Redesigning a minibinder against L-fucose mutarotase

The target is L-fucose mutarotase from Pseudomonas.

Target sequence: MTAQRHCLALDLKDDPALIAEYEALHRQIWPQISQHLLDNGVLDMQIWRLGTRLFMVMDTACGFDPEAFARVAASDPHVQAWEALMWRFQQPTPWTARHQKWTPMAQIFSLHAPHTGATGEARAL

Starting binder sequence: MTREEVKEVLREIIEIAEKNKKDPLFNRVLIIAEIMLDALENRPEELSDEGVKILFENVLKNYKKALQ

Computed backbone of the complex, before any changes:
């Protein structure tokens, strides 16, 4: 069974003071938030910033169910408190659907194709 | 503390933090306290009572640090 990688985008409001505070909060993320992620199938997560664009790489356990994950998050008081803080800093990307926050990105290339013997899927760029 | 008492304390903290917002620690307090007050006034159902306690304790921790 193979871990799944998700790549997602989100924007920050274009306010240098808010951006600085957003980064400060993530440098000292609440331990309860880290534990919530680990307890619910997130194997690793990194968030990167370029200007006002955020890029998240999230590796999840096989069988990760985003809807179940969202339900657990909504019922966890620490996650509720953390998410209440996050809304001030964040904004949707131009392509984010009305009800989305972190927006999935389409993968357009992968160097390491599955090792199934399929010739067309192992091609390099 | 009731939610109304929490809101009253938040308003007092915001007033003090705004008067001192040139200090980065008080500016942080201002940001997070205003976020919490807005959530309690406009989206109260998004926070359970325990979520309110957790967020308020975070505001108070930062406020006490700024007062040092």
């Amino acid at each position: 069974m193979t871990a799944q990688r998700h790549c997602l985008a989100l924007d920050l409001k274009d306010d240098p003071a808010l951006i600085a505070e957003y980064e400060a909060l993530h440098r000292q993320i609440w331990p309860q938030i880290s534990q919530h992620l680990l307890d619910n199938g997130v194997l690793d997560m990194q968030i990167w910033r370029l200007g006002t664009r955020l890029f998240m790489v999230m590796d999840t356990a096989c069988g990760f169910d985003p809807e179940a994950f969202a339900r657990v998050a909504a019922s966890d008081p620490h996650v509720q408190a953390w998410e209440a803080l996050m809304w001030r800093f964040q904004q949707p990307t131009p392509w984010t659907a009305r009800h989305q926050k972190w927006t999935p990105m389409a993968q357009i290339f992968s160097l390491h194709a599955p090792h199934t013997g399929a010739t067309g899927e192992a091609r390099a760029l | 503390m009731t939610r109304e008492e929490v809101k009253e304390v938040l308003r007092e903290i915001i007033e003090i933090a705004e008067k001192n917002k040139k200090d980065p620690l008080f500016n942080r307090v201002l940001i997070i306290a205003e976020i919490m007050l807005d959530a309690l006034e406009n989206r109260p159902e998004e926070l359970s009572d325990e979520g309110v306690k957790i967020l308020f304790e975070n505001v108070l921790k930062n406020y006490k640090k700024a007062l040092q």

Every structure and outcome described here is a computed view of the interface, and none comes from a laboratory measurement.

The first variant carries L55Y in the binder's third helix, where Leu55 rests against Ala81 and Leu85 of the target. It scores far below the starting design, which remains the working design. The variant cannot be placed reliably on the target, so there are no new contacts to inspect. A larger, more polar side chain may be hard to accommodate with the neighboring binder residues as they are.

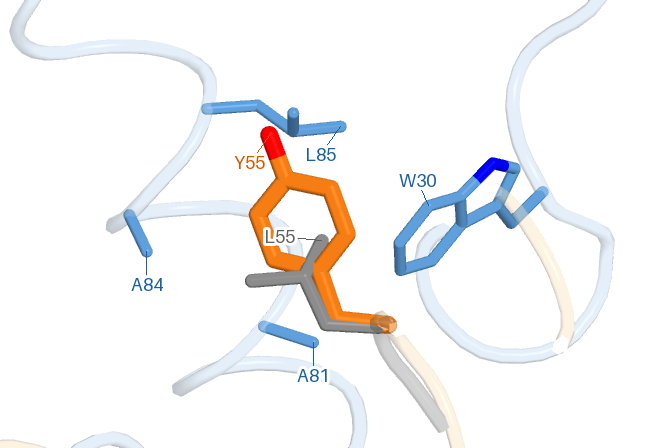
L55Y near target Trp30, Ala81, Ala84 and Leu85, with the variant laid onto the earlier pose; the old side chain is gray, the new one orange and target residues blue. Dashes in these pictures mark polar contacts in a single prediction; a bond that most other predictions lack is treated as absent in the text.

The next variant combines L55Y with S48D and N58Y. Binder Ser48, in the loop before the third helix, hydrogen bonds to target Gln80, while binder Asn58, a turn beyond Leu55, touches target Trp30. The combination is a better predicted binder and becomes the working design. Asp48 keeps a backbone hydrogen bond to Gln80, Tyr55 reaches target Ala84 as well as Ala81 and Leu85, and Tyr58 lies against Trp30. Pairing those two aromatic rings may help seat the helix, although no mutation is isolated. The effect of Tyr55 evidently depends on its surroundings.

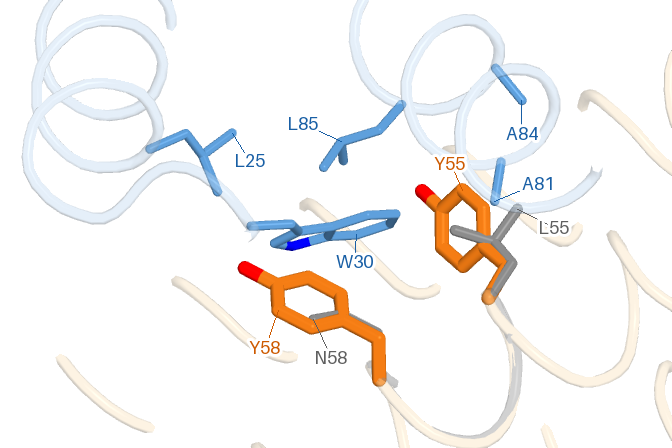
L55Y and N58Y with target Leu25, Trp30, Ala81, Ala84 and Leu85.

E50I, G51Y and Y55F all alter the third helix. Binder Glu50 touches target Pro77, Gly51 grazes target Pro77, Gln80 and Ala81, and Tyr55 covers target Ala81, Ala84 and Leu85. Together the mutations are predicted to weaken binding greatly, and they are dropped. No dependable complex emerges. A tyrosine ring in the small space left by glycine is a plausible source of crowding.

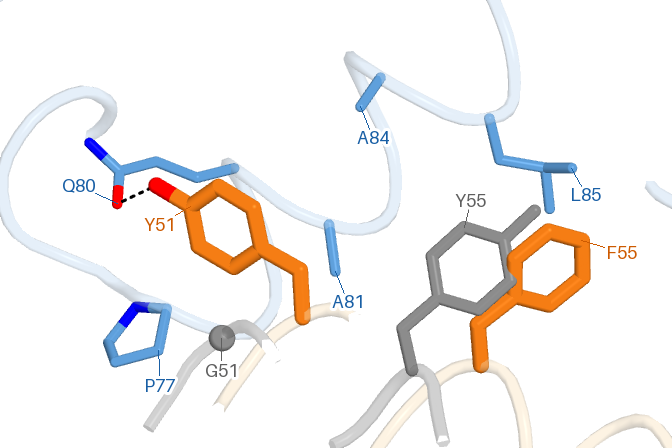
G51Y and Y55F with target Pro77, Gln80, Ala81, Ala84 and Leu85.

Another variant carries R43H, D48N and I54V. In the binder's loop, Arg43 leans on target Trp87 and Asp48 bonds to target Gln80; in its third helix, Ile54 meets target Pro77, His78 and Ala81. The result is far inferior by the score. His43 finds no lasting partner, Val54 loses Pro77, and binder Tyr55 loses target Ala84, though Asn48 still hydrogen bonds to Gln80. Thinner packing across the interface probably contributes.

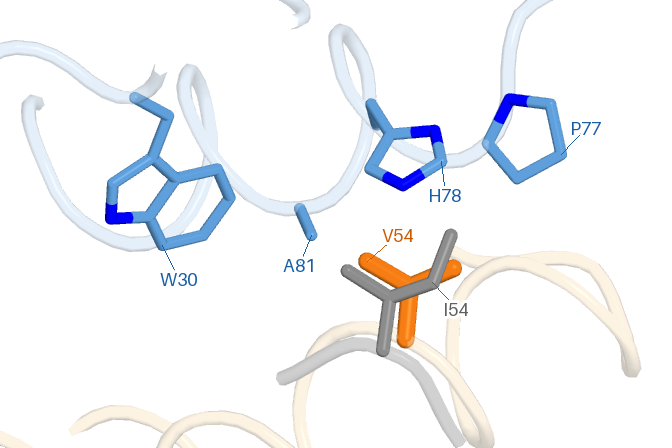
I54V with target Trp30, Pro77, His78 and Ala81.

G51A adds a methyl group where binder Gly51 only brushes target Pro77, Gln80 and Ala81. This variant scores above the working design and replaces it. Ala51 now makes firm contact with Pro77 and Gln80. The methyl group likely fills a small gap, and alanine also favors a helix more than glycine does. A gap of that size would fit the earlier result with tyrosine.

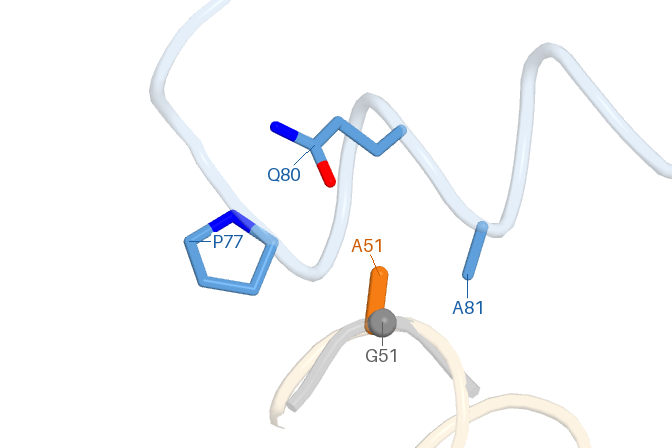
G51A with target Pro77, Gln80 and Ala81.

I32Y, L47Q and I54M change three hydrophobic binder residues. Ile32, in the second helix, touches target Leu85; Leu47, in the loop, touches target Gln80 and Ala84; and Ile54 sits on target Pro77, His78 and Ala81. The variant is expected to be a much weaker binder. Its position on the target is uncertain, so contacts cannot say whether added bulk, polarity or flexibility is responsible.

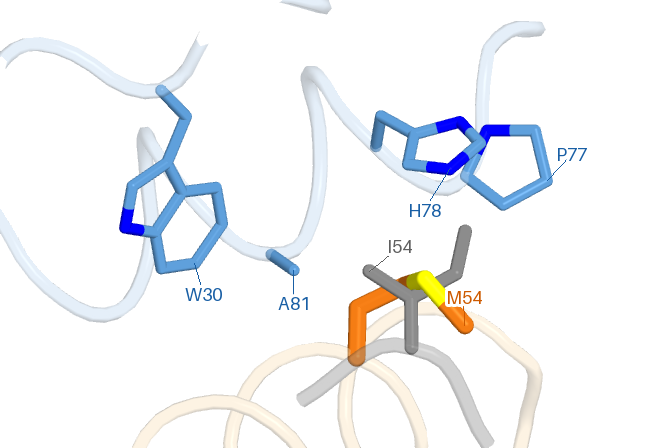
I54M with target Trp30, Pro77, His78 and Ala81.

E46M, D48H and E50R replace acidic residues in and just after the binder's loop. Glu46 skims target Gln80, Asp48 makes a backbone hydrogen bond to it, and Glu50 touches target Pro77. This is a poorer predicted binder and is set aside. Met46 reaches target Ala84 and Trp87, His48 holds Gln80, and Arg50 stays on Pro77. Binder Asp38 even gains a salt bridge to target Arg88, while binder Leu47 loses Gln80. The contacts do not readily explain the decline, a reminder that added contacts need not improve a design.

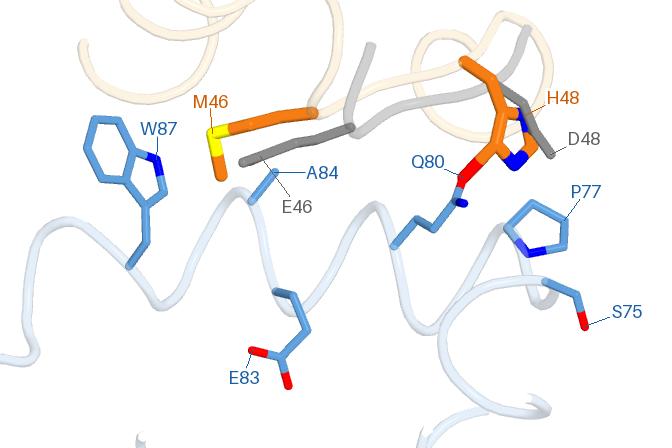
D48H and E46M with target Pro77, Gln80, Ala84 and Trp87.

Next come D48N, Y55L and Y58K. Binder Asp48 bonds to target Gln80, Tyr55 spans target Ala81, Ala84 and Leu85, and Tyr58 meets target Trp30. The variant scores far below the working design. Asn48 keeps the backbone bond and Lys58 still touches Trp30, but Leu55 misses Ala84 and binder Ile32 comes off Leu85. Removing both rings probably takes away broad surfaces that suit this largely nonpolar patch.

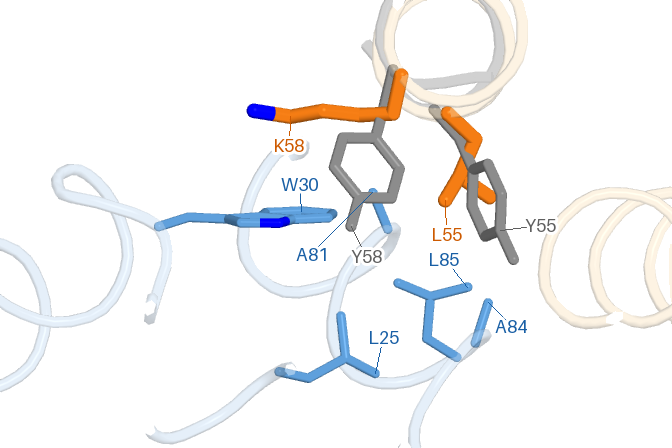
Y55L and Y58K with target Trp30, Ala81, Ala84 and Leu85.

R43I, E50Y and I54Y act on binder Arg43, beside target Trp87, and on binder Glu50 and Ile54, which share target Pro77. Binding is predicted to weaken sharply, and no trustworthy arrangement of the two chains is found. Tyrosine may be too large for the site of Ile54, but the other mutations could matter as much.

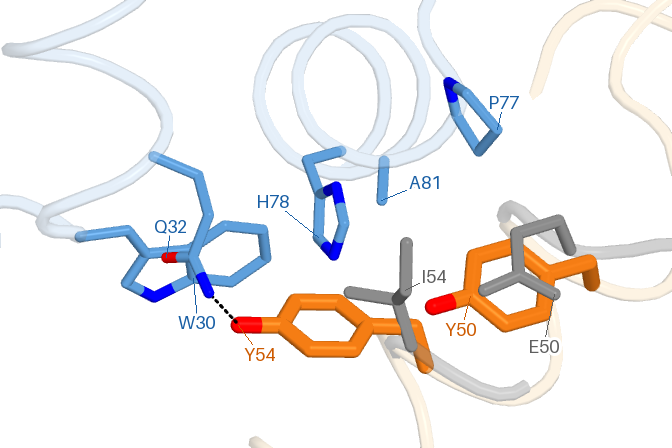
I54Y and E50Y with target Trp30, Pro77, His78 and Ala81.

The following variant carries I31F, I35G and K64R. In the binder's second helix, Ile31 touches target Phe89 and Ile35 lies against target Leu85, Arg88 and Phe89; Lys64, in the third helix, has no regular partner. Superior by the score, this variant becomes the working design. Phe31 spreads over target Ala17, Leu18, Glu21 and Phe89, Gly35 hardly reaches the target, and Arg64 remains free of it. Binder Glu34 gains a salt bridge to Arg88 and binder Ile54 reaches target Trp30, while the loop loosens its hold on target Ala84 and Trp87. Either the larger ring or the room opened at position 35 could let the helices settle more favorably.

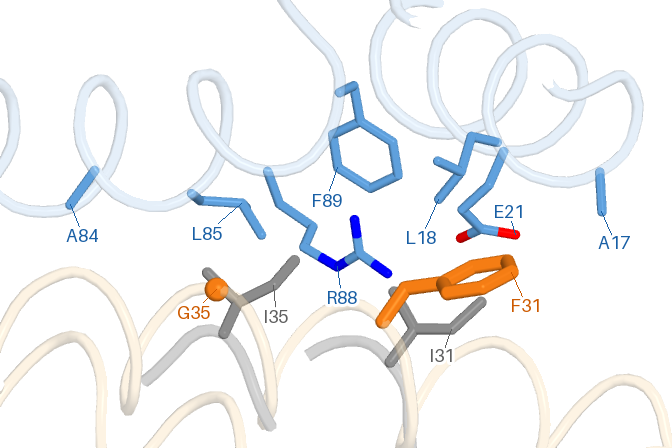
I31F and I35G with target Ala17, Leu18, Glu21, Leu85, Arg88 and Phe89.

R28N changes binder Arg28, a second-helix residue that lies against target Glu21 and forms a salt bridge with it. The variant scores about level with the working design, which keeps arginine. Asn28 still touches Glu21 without pairing charges, suggesting that the salt bridge adds little, as is common for ion pairs exposed to water.

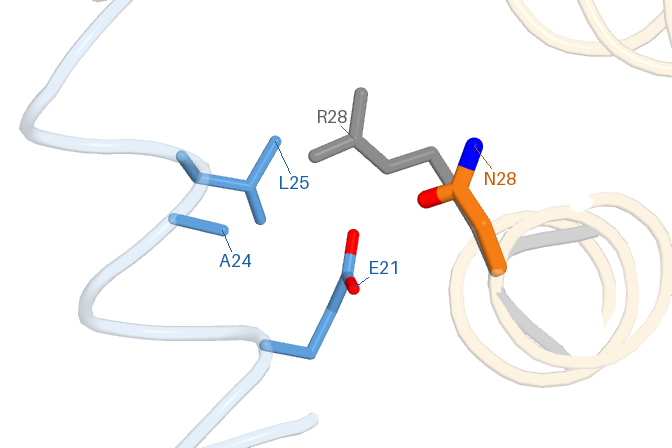
R28N with target Glu21, Ala24 and Leu25.

R28Y, G35W and R43F introduce three aromatic side chains. Before the change, binder Arg28 pairs with target Glu21, Gly35 grazes target Ala84 and Arg88, and Arg43 just reaches target Trp87. A much poorer predicted binder results. The binder shifts, with Trp35 against target Leu85 and Arg88 and Phe43 against Ala84. Tyr28 has no stable contact, and binder Phe31 loses target Ala17, Leu18 and Glu21. The bulky tryptophan may lever the second helix away from that patch.

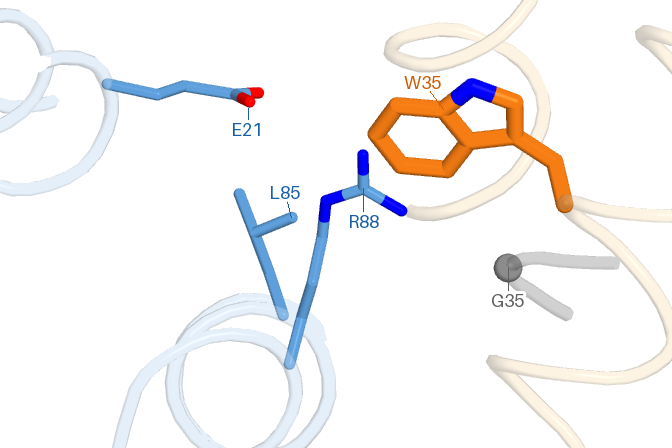
G35W with target Glu21, Leu85 and Arg88, the old binder laid onto the new pose.

E34Q removes the charge from binder Glu34, the second-helix residue that forms a salt bridge with target Arg88. Predicted binding is essentially unchanged, and the mutation is not kept. Gln34 rests on Arg88 and hydrogen bonds to it, so a neutral polar partner seems sufficient.

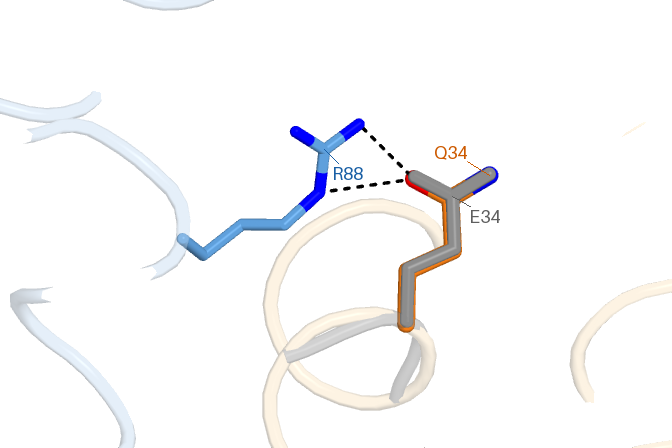
E34Q with target Arg88.

F31I restores isoleucine where binder Phe31 touches target Ala17, Leu18, Glu21 and Phe89. The two designs score about the same, and Phe31 stays. Ile31 retains all those partners except Ala17 and adds a backbone hydrogen bond to target Arg88. The ring therefore seems unnecessary for the earlier gain. I35G is the likelier source, since binder Arg64 makes no steady contact, although neither mutation is tested alone.

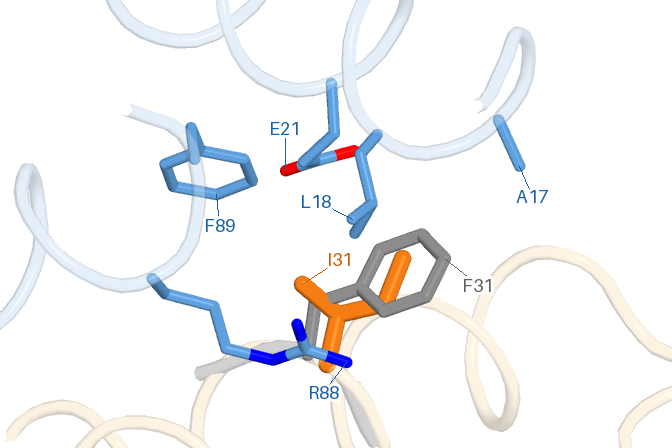
F31I with target Ala17, Leu18, Glu21, Arg88 and Phe89.

Y55F deletes the hydroxyl of binder Tyr55, which covers target Ala81, Ala84 and Leu85. The variant is expected to bind about as well, and the working design is retained. Phe55 touches the same residues, implying that the ring does the work. This also points toward E50I or G51Y as the trouble in the earlier variant containing Y55F.

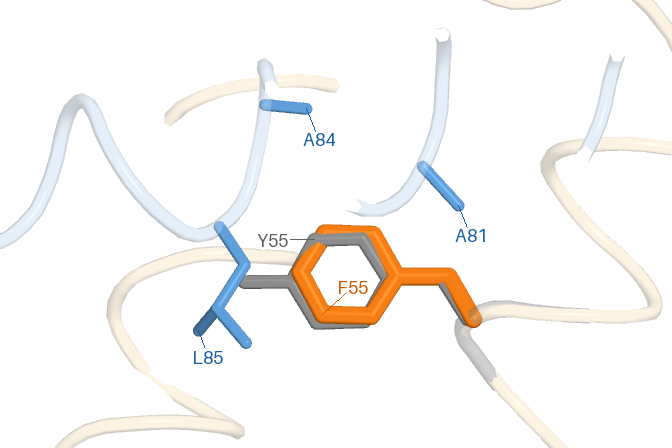
Y55F with target Ala81, Ala84 and Leu85.

E46V, D48H and E50D return to the region of the binder's loop. Glu46 lightly touches target Gln80, Asp48 now both hydrogen bonds to it and rests against it, and Glu50 meets target Pro77. The score hardly moves, and nothing is carried forward. His48 and Asp50 preserve their predecessors' contacts while Val46 stays marginal, so this edge appears tolerant of varied side chains.

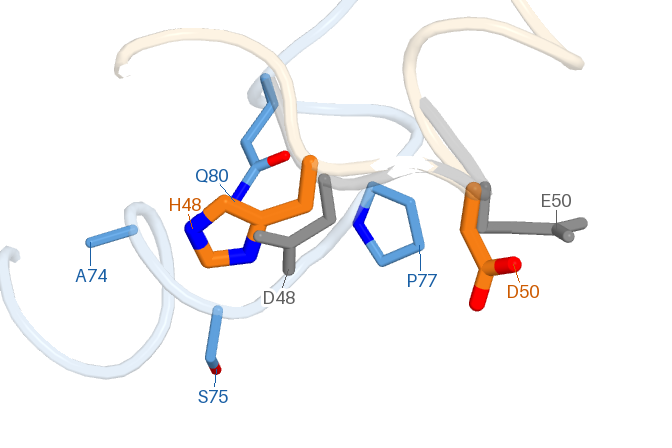
D48H and E50D with target Ala74, Ser75, Pro77 and Gln80.

E34D shortens binder Glu34, the partner of target Arg88, by one methylene group. It gives a comparable predicted binder, and Glu34 remains. Asp34 maintains both the packing and the salt bridge, perhaps because the flexible arginine adjusts to the shorter reach.

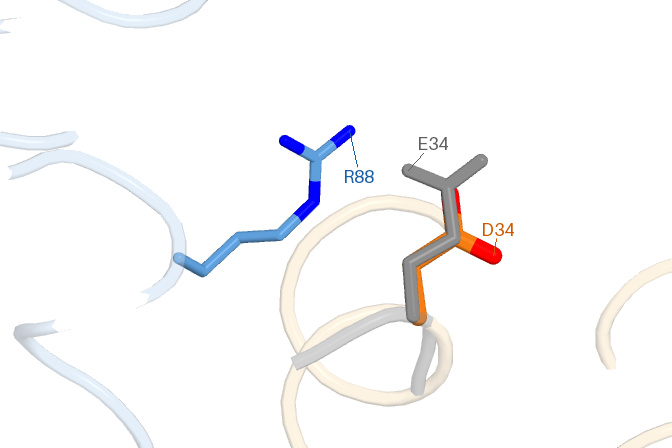
E34D with target Arg88.

D48T, Y55V and Y58H are made together. Binder Asp48 holds target Gln80, Tyr55 covers target Ala81, Ala84 and Leu85, and Tyr58 touches target Trp30 and Leu85. The variant is inferior by the score. Thr48 preserves the contacts with Gln80, but Val55 reaches only Ala81 and His58 only Trp30. Reduced coverage of the target's nonpolar surface, particularly Leu85, is the likely cost.

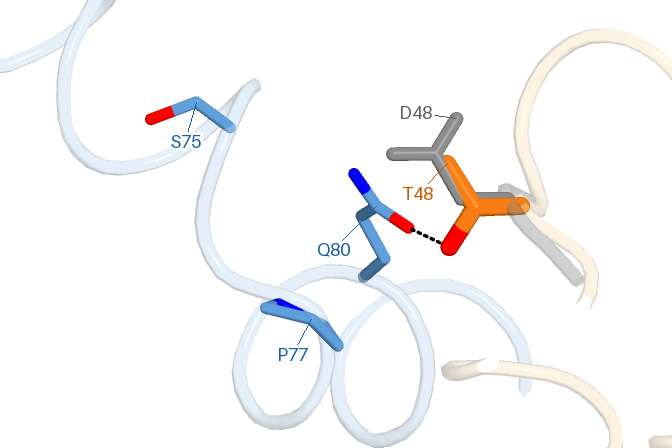
D48T with target Ser75, Pro77 and Gln80.

R28K, G35Y and R43G alter binder Arg28, paired with target Glu21; Gly35, close to target Ala84 and Arg88; and Arg43, at the edge of target Trp87. They are predicted to weaken binding greatly. Tyr35 hydrogen bonds to Glu21 and Arg88, and Gly43 remains peripheral. Lys28 has no steady partner, and binder Phe31 loses target Ala17, Leu18 and Glu21. The same loss accompanies Trp35, supporting the inference that a large ring here displaces the second helix.

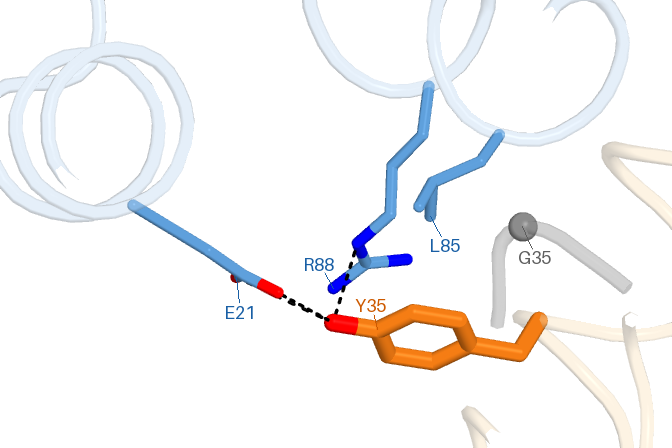
G35Y with target Glu21, Leu85 and Arg88.

The best design overall carries I31F, I35G, S48D, G51A, L55Y, N58Y and K64R. It scores far above the starting design, and its interface is predicted with confidence.

Final binder sequence: MTREEVKEVLREIIEIAEKNKKDPLFNRVLFIAEGMLDALENRPEELDDEAVKIYFEYVLKNYRKALQ

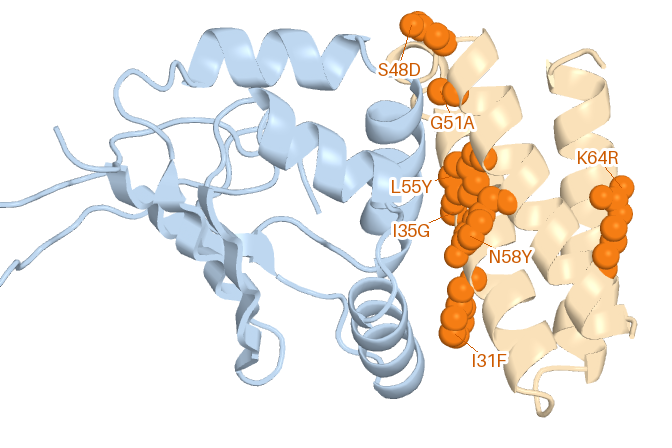
The whole final complex, with the target pale blue, the binder pale orange and side chains that differ from the start as orange spheres.

Against this target, the predictions favor a closely fitted, largely nonpolar face on the binder's third helix. Position 51 suits a small alanine against target Pro77 and Gln80. Isoleucine at 54 joins target Trp30, Pro77, His78 and Ala81; every variant replacing it scores far lower, though each also has other mutations. Aromatic rings at 55 and 58 together cover target Ala81, Ala84, Leu85 and Trp30. Tyrosine or phenylalanine serves at 55 in that setting, whereas tyrosine introduced there alone is strongly disfavored.

On the binder's second helix, the predictions favor phenylalanine or isoleucine at 31 against target Leu18 and Phe89, with Ile32 retained on target Leu85 and glycine leaving room at 35. The polar contacts allow more choice: arginine or asparagine at 28 for target Glu21, glutamate, aspartate or glutamine at 34 for target Arg88, and aspartate or histidine at 48 for target Gln80. The changes to avoid, judging from variants with several mutations, are large rings at binder positions 35 and 51, replacement of Ile54, and loss of both large rings at 55 and 58.